User: The target is a CatB-related O-acetyltransferase from Sphingomonadales: MTDTKDILSALSVQIEPGVRIGYPDPREALIEPPVLIRPGTYDIDFIGAFTFMGGRQTELRHVWMIGRFCSIAYNIMAGVEEHPTDFLSPSPMFQGAFDWKQAERFRTDNRDILSHSSHKWWSRRDTEFGKIRIGSDVWIGEGALIRRGITIGDGAVIASRAVVTKDVPPYAIVGGTPARILRYRFEPAVIDALLRLSWWSYGLSALAGVDMSDIHQAIDRIDQNIATGNAKVYQTPLVQIDAAGGVGLLRHDAAGFVPITLEQWLDDPASR

The starting design is a 69-residue minibinder: MSEELMEMKRKVLDSINHKSPSLEFPLLFYEFSIVIAELQSSKDGSDEKLTSQARRLYDEIKKENENYS

Computed backbone of the complex, before any changes:
Amino acid sequence: MTDTKDILSALSVQIEPGVRIGYPDPREALIEPPVLIRPGTYDIDFIGAFTFMGGRQTELRHVWMIGRFCSIAYNIMAGVEEHPTDFLSPSPMFQGAFDWKQAERFRTDNRDILSHSSHKWWSRRDTEFGKIRIGSDVWIGEGALIRRGITIGDGAVIASRAVVTKDVPPYAIVGGTPARILRYRFEPAVIDALLRLSWWSYGLSALAGVDMSDIHQAIDRIDQNIATGNAKVYQTPLVQIDAAGGVGLLRHDAAGFVPITLEQWLDDPASR
Amino acid sequence: MSEELMEMKRKVLDSINHKSPSLEFPLLFYEFSIVIAELQSSKDGSDEKLTSQARRLYDEIKKENENYS
Repeated sequence: MTDTKDILSALSVQIEPGVRIGYPDPREALIEPPVLIRPGTYDIDFIGAFTFMGGRQTELRHVWMIGRFCSIAYNIMAGVEEHPTDFLSPSPMFQGAFDWKQAERFRTDNRDILSHSSHKWWSRRDTEFGKIRIGSDVWIGEGALIRRGITIGDGAVIASRAVVTKDVPPYAIVGGTPARILRYRFEPAVIDALLRLSWWSYGLSALAGVDMSDIHQAIDRIDQNIATGNAKVYQTPLVQIDAAGGVGLLRHDAAGFVPITLEQWLDDPASR
Repeated sequence: MSEELMEMKRKVLDSINHKSPSLEFPLLFYEFSIVIAELQSSKDGSDEKLTSQARRLYDEIKKENENYS
């Protein structure tokens, strides 16, 4: 039986001690290697390659995906619970929270009407405050707070300690409490070119010969690497973590994603 | 034609409001993203097999998103 640590080590999926996958309970997750995950709690469906995150008291809840090449600092709070401010009370005790004996008869006597109002809230919450989506090449500064249901566009920057309550456009830099757009990383034409190229789709192969400090040279070189076929769409086995903490590998085949063993991956020419 | 597939990708991303604990939906979306990227990198943008696969995956993702919404 292949050891979990052998799979994680071979694919450079670094999960530090003190990482919990799932909230409030353990759950499945997909990880596209390589990644580094520091201590914290992560209720995330998918984490893209070349991303690092976490540390200290980081808690990410209700996150659908984090893209590739993200720099996510420590002390991040995302997806915290929402409560109805236009109901008689925002208290979750009226939606089934807490096992207080003092409320037992109340809940029993009012079951149907409490169920009705609870489902109204849950439906609205889930429609208005869905899962958070974080794109590729995103930087989230230390101590940021991200509201449930936010989309953070590719290339965006969230300043340290920002309280993000609205979607963040691609390549926008936001900051403050509440956060507002401070500026964009580049002029509109450059942003449009970067989004068209979506260089993160190619992993590192699109970046051969790129000067990271010269955005116009970078765009021209990435375009050339794609046009000549030097850039290849990045593909790697996904690491699947199940709710019991088991680790498996999924490889993209003609028929979709299929389980493979570490030995099968190491024997595959693509692994080299 | 690639403009149509990129619009399909945008519609999927904009419409996703997913709460399911199952990873089938994320896997379908990830596979769709690979195929779209392959089509986008094609020099003529007209690989018929990849285009057919992308349309099938788009339909599957749409169906799964409706099942969990």

How does it sit?

Model: All structures and binding outcomes here come from calculation, not measurement. The binder's second helix makes most of the contacts, running from target Leu30 and Trp64 past Phe257 and His252 to Val233 and Tyr202. Its first helix meets target Trp64 and Arg133, and the connecting loop reaches Asp126 and Thr127.

User: Taking this as the parent sequence, what do L13D and S41Q do?

Model: Predicted binding is essentially unchanged. Binder Leu13 rests against target Arg133, whereas Asp13 hydrogen-bonds to it through its own backbone. Gln41 keeps the serine's contact with target Tyr202 and reaches the backbone of Ala231, but binder Asn17 loses its bond to target Thr127. Gains and losses may cancel.

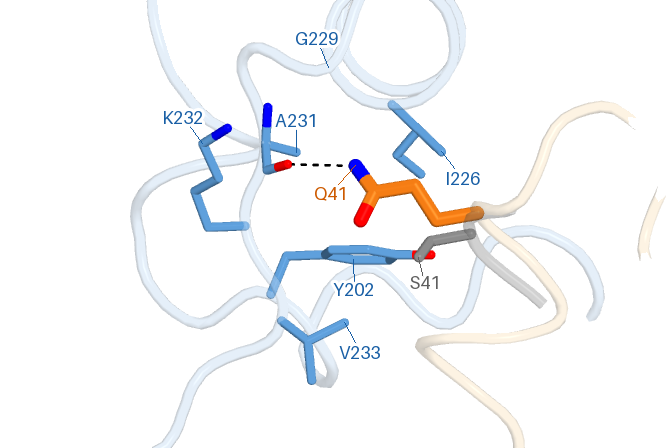
S41Q near target Tyr202 and Ala231, with the old side chain gray, the new one orange and target residues blue. Each close-up shows one of several predicted models, with close polar atoms joined by dashes; only those that persist from model to model count as bonds in the text.

User: What about L27F with E38L?

Model: Predicted affinity is far lower, and the binder cannot be reliably placed. Its Leu27 normally lies against target Leu30 and Phe257, while Glu38 hydrogen-bonds to target Gln235. Crowding at the former or losing that bond could be responsible.

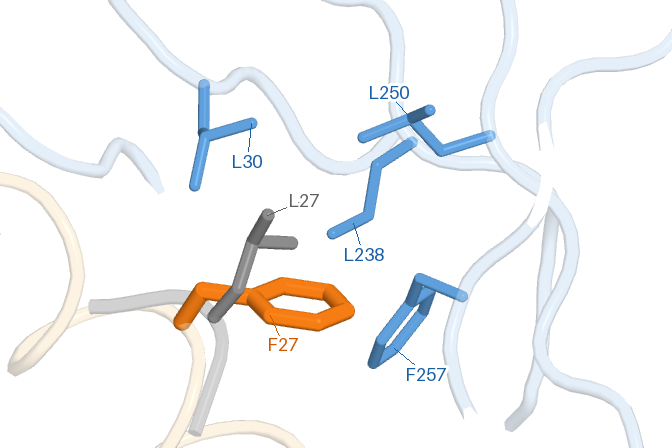
L27F overlaid on the parent's pose, near target Leu30 and Phe257.

User: And H18Q with Q40R?

Model: Predicted binding is reduced. Binder position 18 only grazes the target with either residue, and Arg40 keeps the glutamine's bond to the target Arg196 backbone. The binder's Asn17 bond disappears, but it also does in the neutral L13D/S41Q mutant, so the cause is unclear.

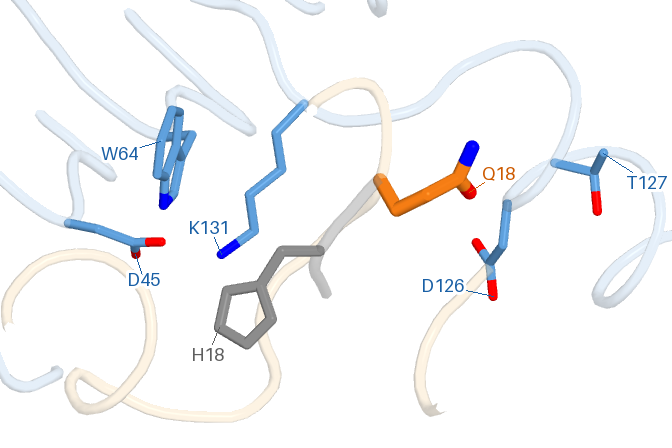
H18Q near target Trp64, Asp126 and Thr127.

User: How do F25L and A37L fare?

Model: The calculation disfavors them. Binder Phe25 lies against target Trp64, whereas Leu25 finds no stable partner. Leu37 adds target Ser201 to the alanine's Val233 contact, but binder Ser41 leaves target Tyr202. Either mutation could be at fault.

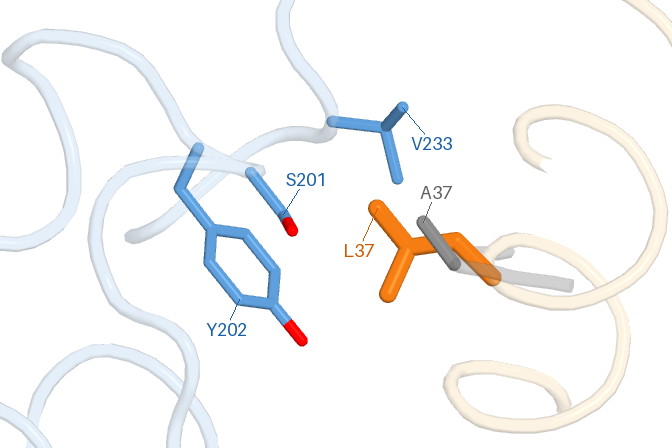
A37L beside target Ser201, Tyr202 and Val233.

User: What happens with E31F and Q40K?

Model: They are predicted to impair binding severely, leaving no dependable pose. Phenylalanine cannot reproduce binder Glu31's hydrogen bond to target His252, and lysine may disturb Gln40's bond to the target backbone.

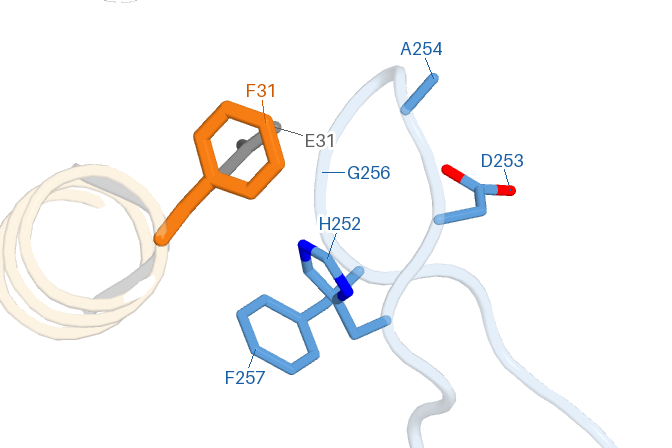
E31F near target His252 and Phe257.

User: And P26L with F29Y?

Model: Predicted affinity stays about level. Binder Leu26 trades the proline's contact with target Asp45 for Phe46 and Trp64, while Tyr29, like phenylalanine, covers target Trp64 and Met65. The added hydrophobic packing may offset the binder loop's lost contacts with target Asp126 and Thr127.

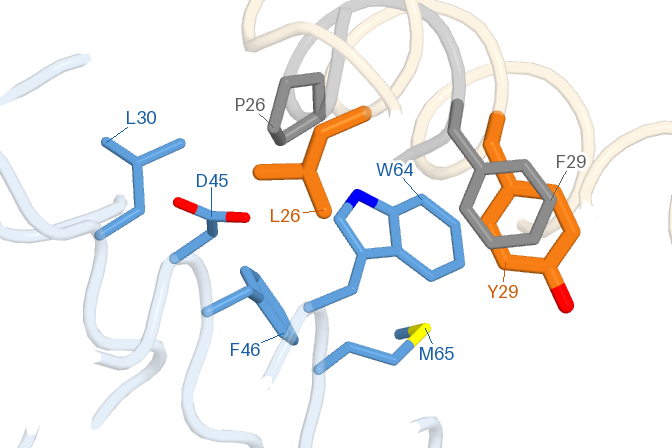
P26L and F29Y among target Asp45, Phe46, Trp64 and Met65.

User: What does L27F do alone?

Model: Predicted binding is sharply reduced, with no trustworthy pose, so this mutation is damaging even without E38L. The space by target Leu30 and Phe257 probably suits a branched leucine better than a larger, rigid ring.

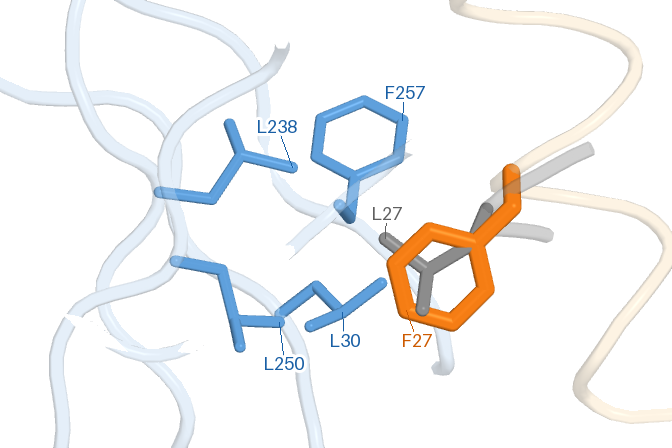
L27F beside target Leu30, Leu238 and Phe257.

User: How about E38M?

Model: Predicted affinity is lower, and the binder adopts a different pose. Its Glu38 touches target Val233 and bonds to Gln235, but Met38 settles against the hydrophobic Leu30, Phe46 and Trp64. The polar bond may help hold the helix in register.

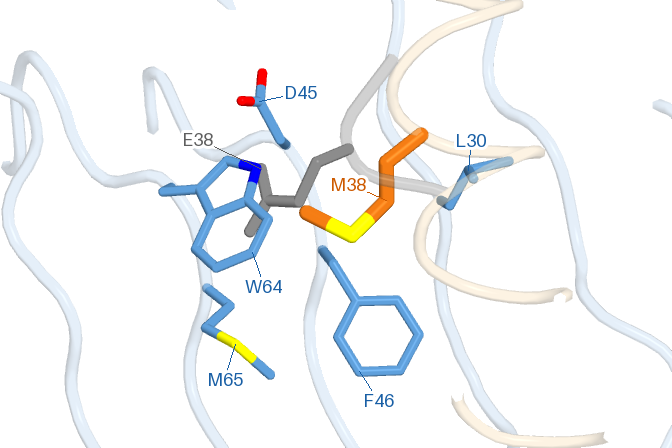
E38M near target Leu30, Phe46 and Trp64, with the old binder overlaid on the new pose.

User: And E31L?

Model: It is strongly disfavored by the calculation, and placement becomes uncertain. Binder Glu31 both leans on target His252 and Phe257 and hydrogen-bonds to the histidine. Leucine offers only packing, which appears insufficient.

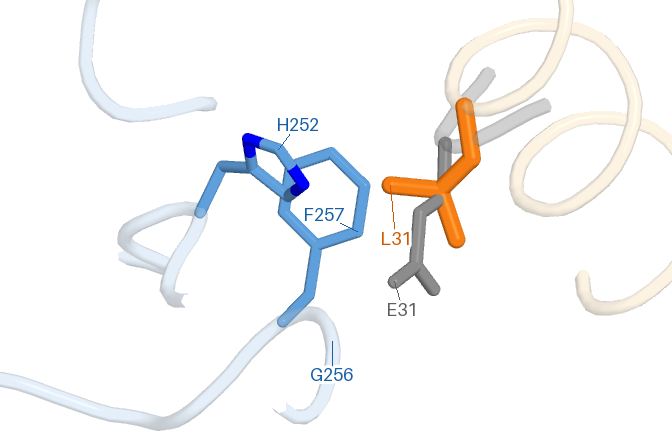
E31L next to target His252 and Phe257.

User: What comes of K19D with L27S?

Model: Predicted binding is greatly reduced, and no convincing pose emerges. Replacing binder Lys19 with aspartate puts like charges together at target Asp126, while Ser27 offers little hydrophobic surface to target Leu30 and Phe257. Either could explain the drop.

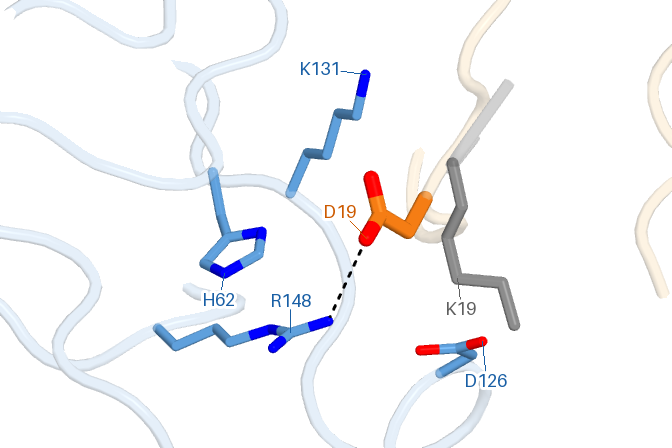
K19D near target Asp126 and Lys131.

User: And I34K with Q40I?

Model: The pair is predicted to impair binding. Binder Lys34 keeps the isoleucine's contacts with target Gln235 and His252 and hydrogen-bonds to both. However, binder Glu38 loses its bond to Gln235, and nonpolar Ile40 gives up the target Arg196 backbone, merely brushing Tyr202. These losses may outweigh the gains.

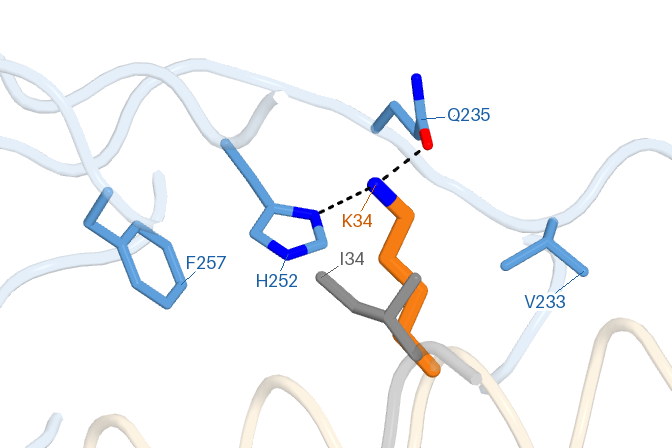
I34K beside target Gln235 and His252.

User: What does L13S do?

Model: Predicted affinity is much lower, with no reliable pose. Serine may be too small to replace binder Leu13 against target Arg133. Yet aspartate is tolerated here alongside S41Q, so lost hydrophobicity is not a full explanation.

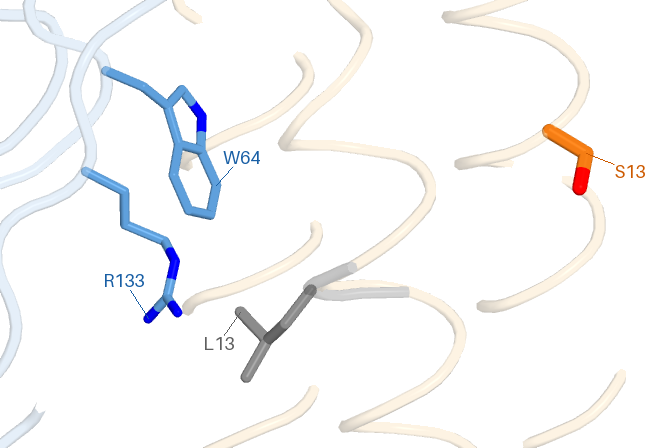
L13S overlaid on the parent's pose, near target Trp64 and Arg133.

User: And S41E?

Model: Predicted binding is reduced. Binder Glu41 abandons the serine's partner, target Tyr202, to bond with the Val233 backbone, and binder Ile34 loses target His252. The tolerated Gln41 mutant keeps Tyr202, suggesting that this contact matters.

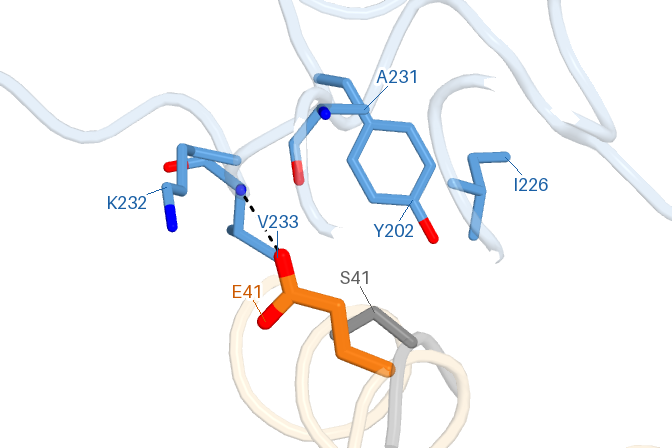
S41E near target Tyr202 and Val233.

User: How about L23Y with E31A?

Model: This mutant is disfavored by the calculation. Binder Leu23 nestles among target Glu28, Ala29, Leu30 and Asp45, but Tyr23 makes no lasting contact. Ala31 still touches target His252 and Phe257, without the hydrogen bond. Both losses plausibly contribute.

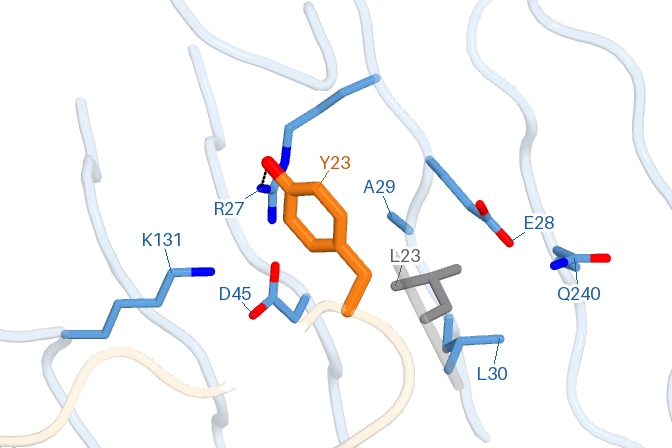
L23Y near target Glu28, Ala29, Leu30 and Asp45.

User: What about H18Y with F25V?

Model: Predicted binding is improved, and this mutant becomes the parent sequence. Where binder His18 only skims the surface, Tyr18 lies against target Trp64, Gly130 and Lys131 and hydrogen-bonds to Arg133. Val25 retains little of the phenylalanine's contact with Trp64. The tyrosine seems the likelier contributor, but neither mutation is tested alone.

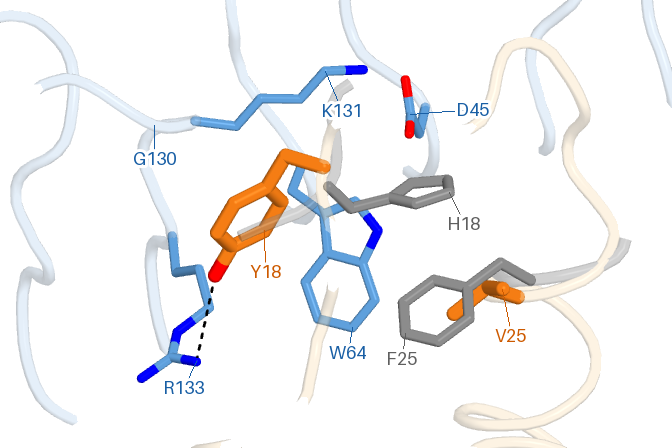
H18Y and F25V near target Trp64, Gly130, Lys131 and Arg133.

User: And E31Y on that parent?

Model: Predicted affinity is far lower. Binder Tyr31 still contacts target His252 and Phe257 but lacks the glutamate's hydrogen bond. The Phe, Leu and Ala mutants cannot make it either, which points to that bond, with bulk perhaps adding a penalty.

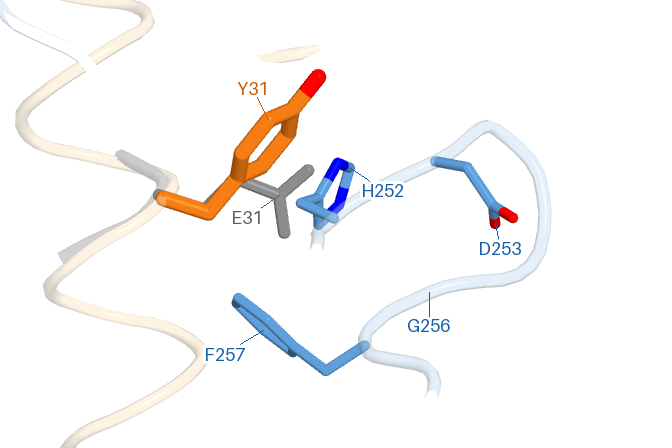
E31Y beside target His252 and Phe257.

User: What does Y18G do?

Model: It is predicted to improve binding and is carried forward. The tyrosine's side-chain contacts vanish, but binder Gly18 and Lys19 form backbone-to-backbone hydrogen bonds with target Gly130 and Lys131, respectively. Binder Asn17 also meets target Thr151, and Met1 bonds to target Arg196. Glycine's flexibility probably lets the loop lie closer.

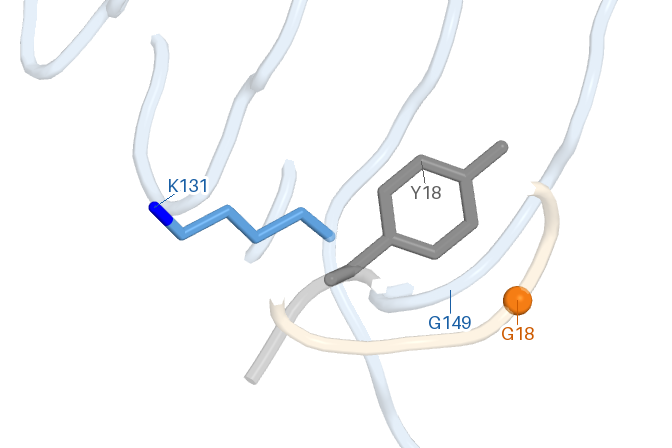
Y18G near target Lys131 and Gly149, with the old binder overlaid on the new pose.

User: Which design is best overall?

Model: The one carrying H18G and F25V, whose predicted affinity is far higher than the starting design's and whose interface is confidently modelled: MSEELMEMKRKVLDSINGKSPSLEVPLLFYEFSIVIAELQSSKDGSDEKLTSQARRLYDEIKKENENYS

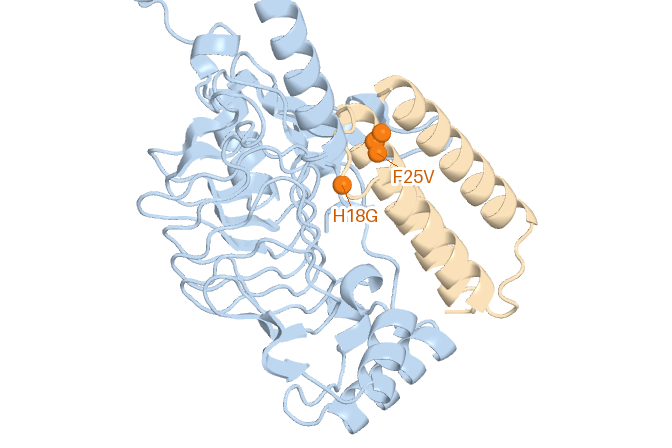
The final complex, with the target pale blue, the binder pale orange and side chains that differ from the start as orange spheres.

User: So what does this target want from a binder?

Model: The predictions favor a helix combining fitted hydrophobic packing with specific polar bonds. Binder Leu27 suits target Leu30 and Phe257, Glu31 bonds to target His252, and Glu38 to target Gln235. Keeping Leu13 by target Arg133 and a residue at 41 that touches target Tyr202 also looks useful. In the loop, glycine at 18 is favored, apparently allowing backbone pairing with target Gly130 and Lys131.

Evidence for binder Leu23, Ile34 and Gln40 comes only from paired mutations, as does the tolerance of either Phe or Tyr at 29, over target Trp64 and Met65. Binder Tyr30 bonds to target Glu32 amid hydrophobic contacts, but is never varied.

The calculation argues against phenylalanine at binder position 27, hydrophobic or aromatic replacements at 31, methionine at 38, serine at 13 and glutamate at 41.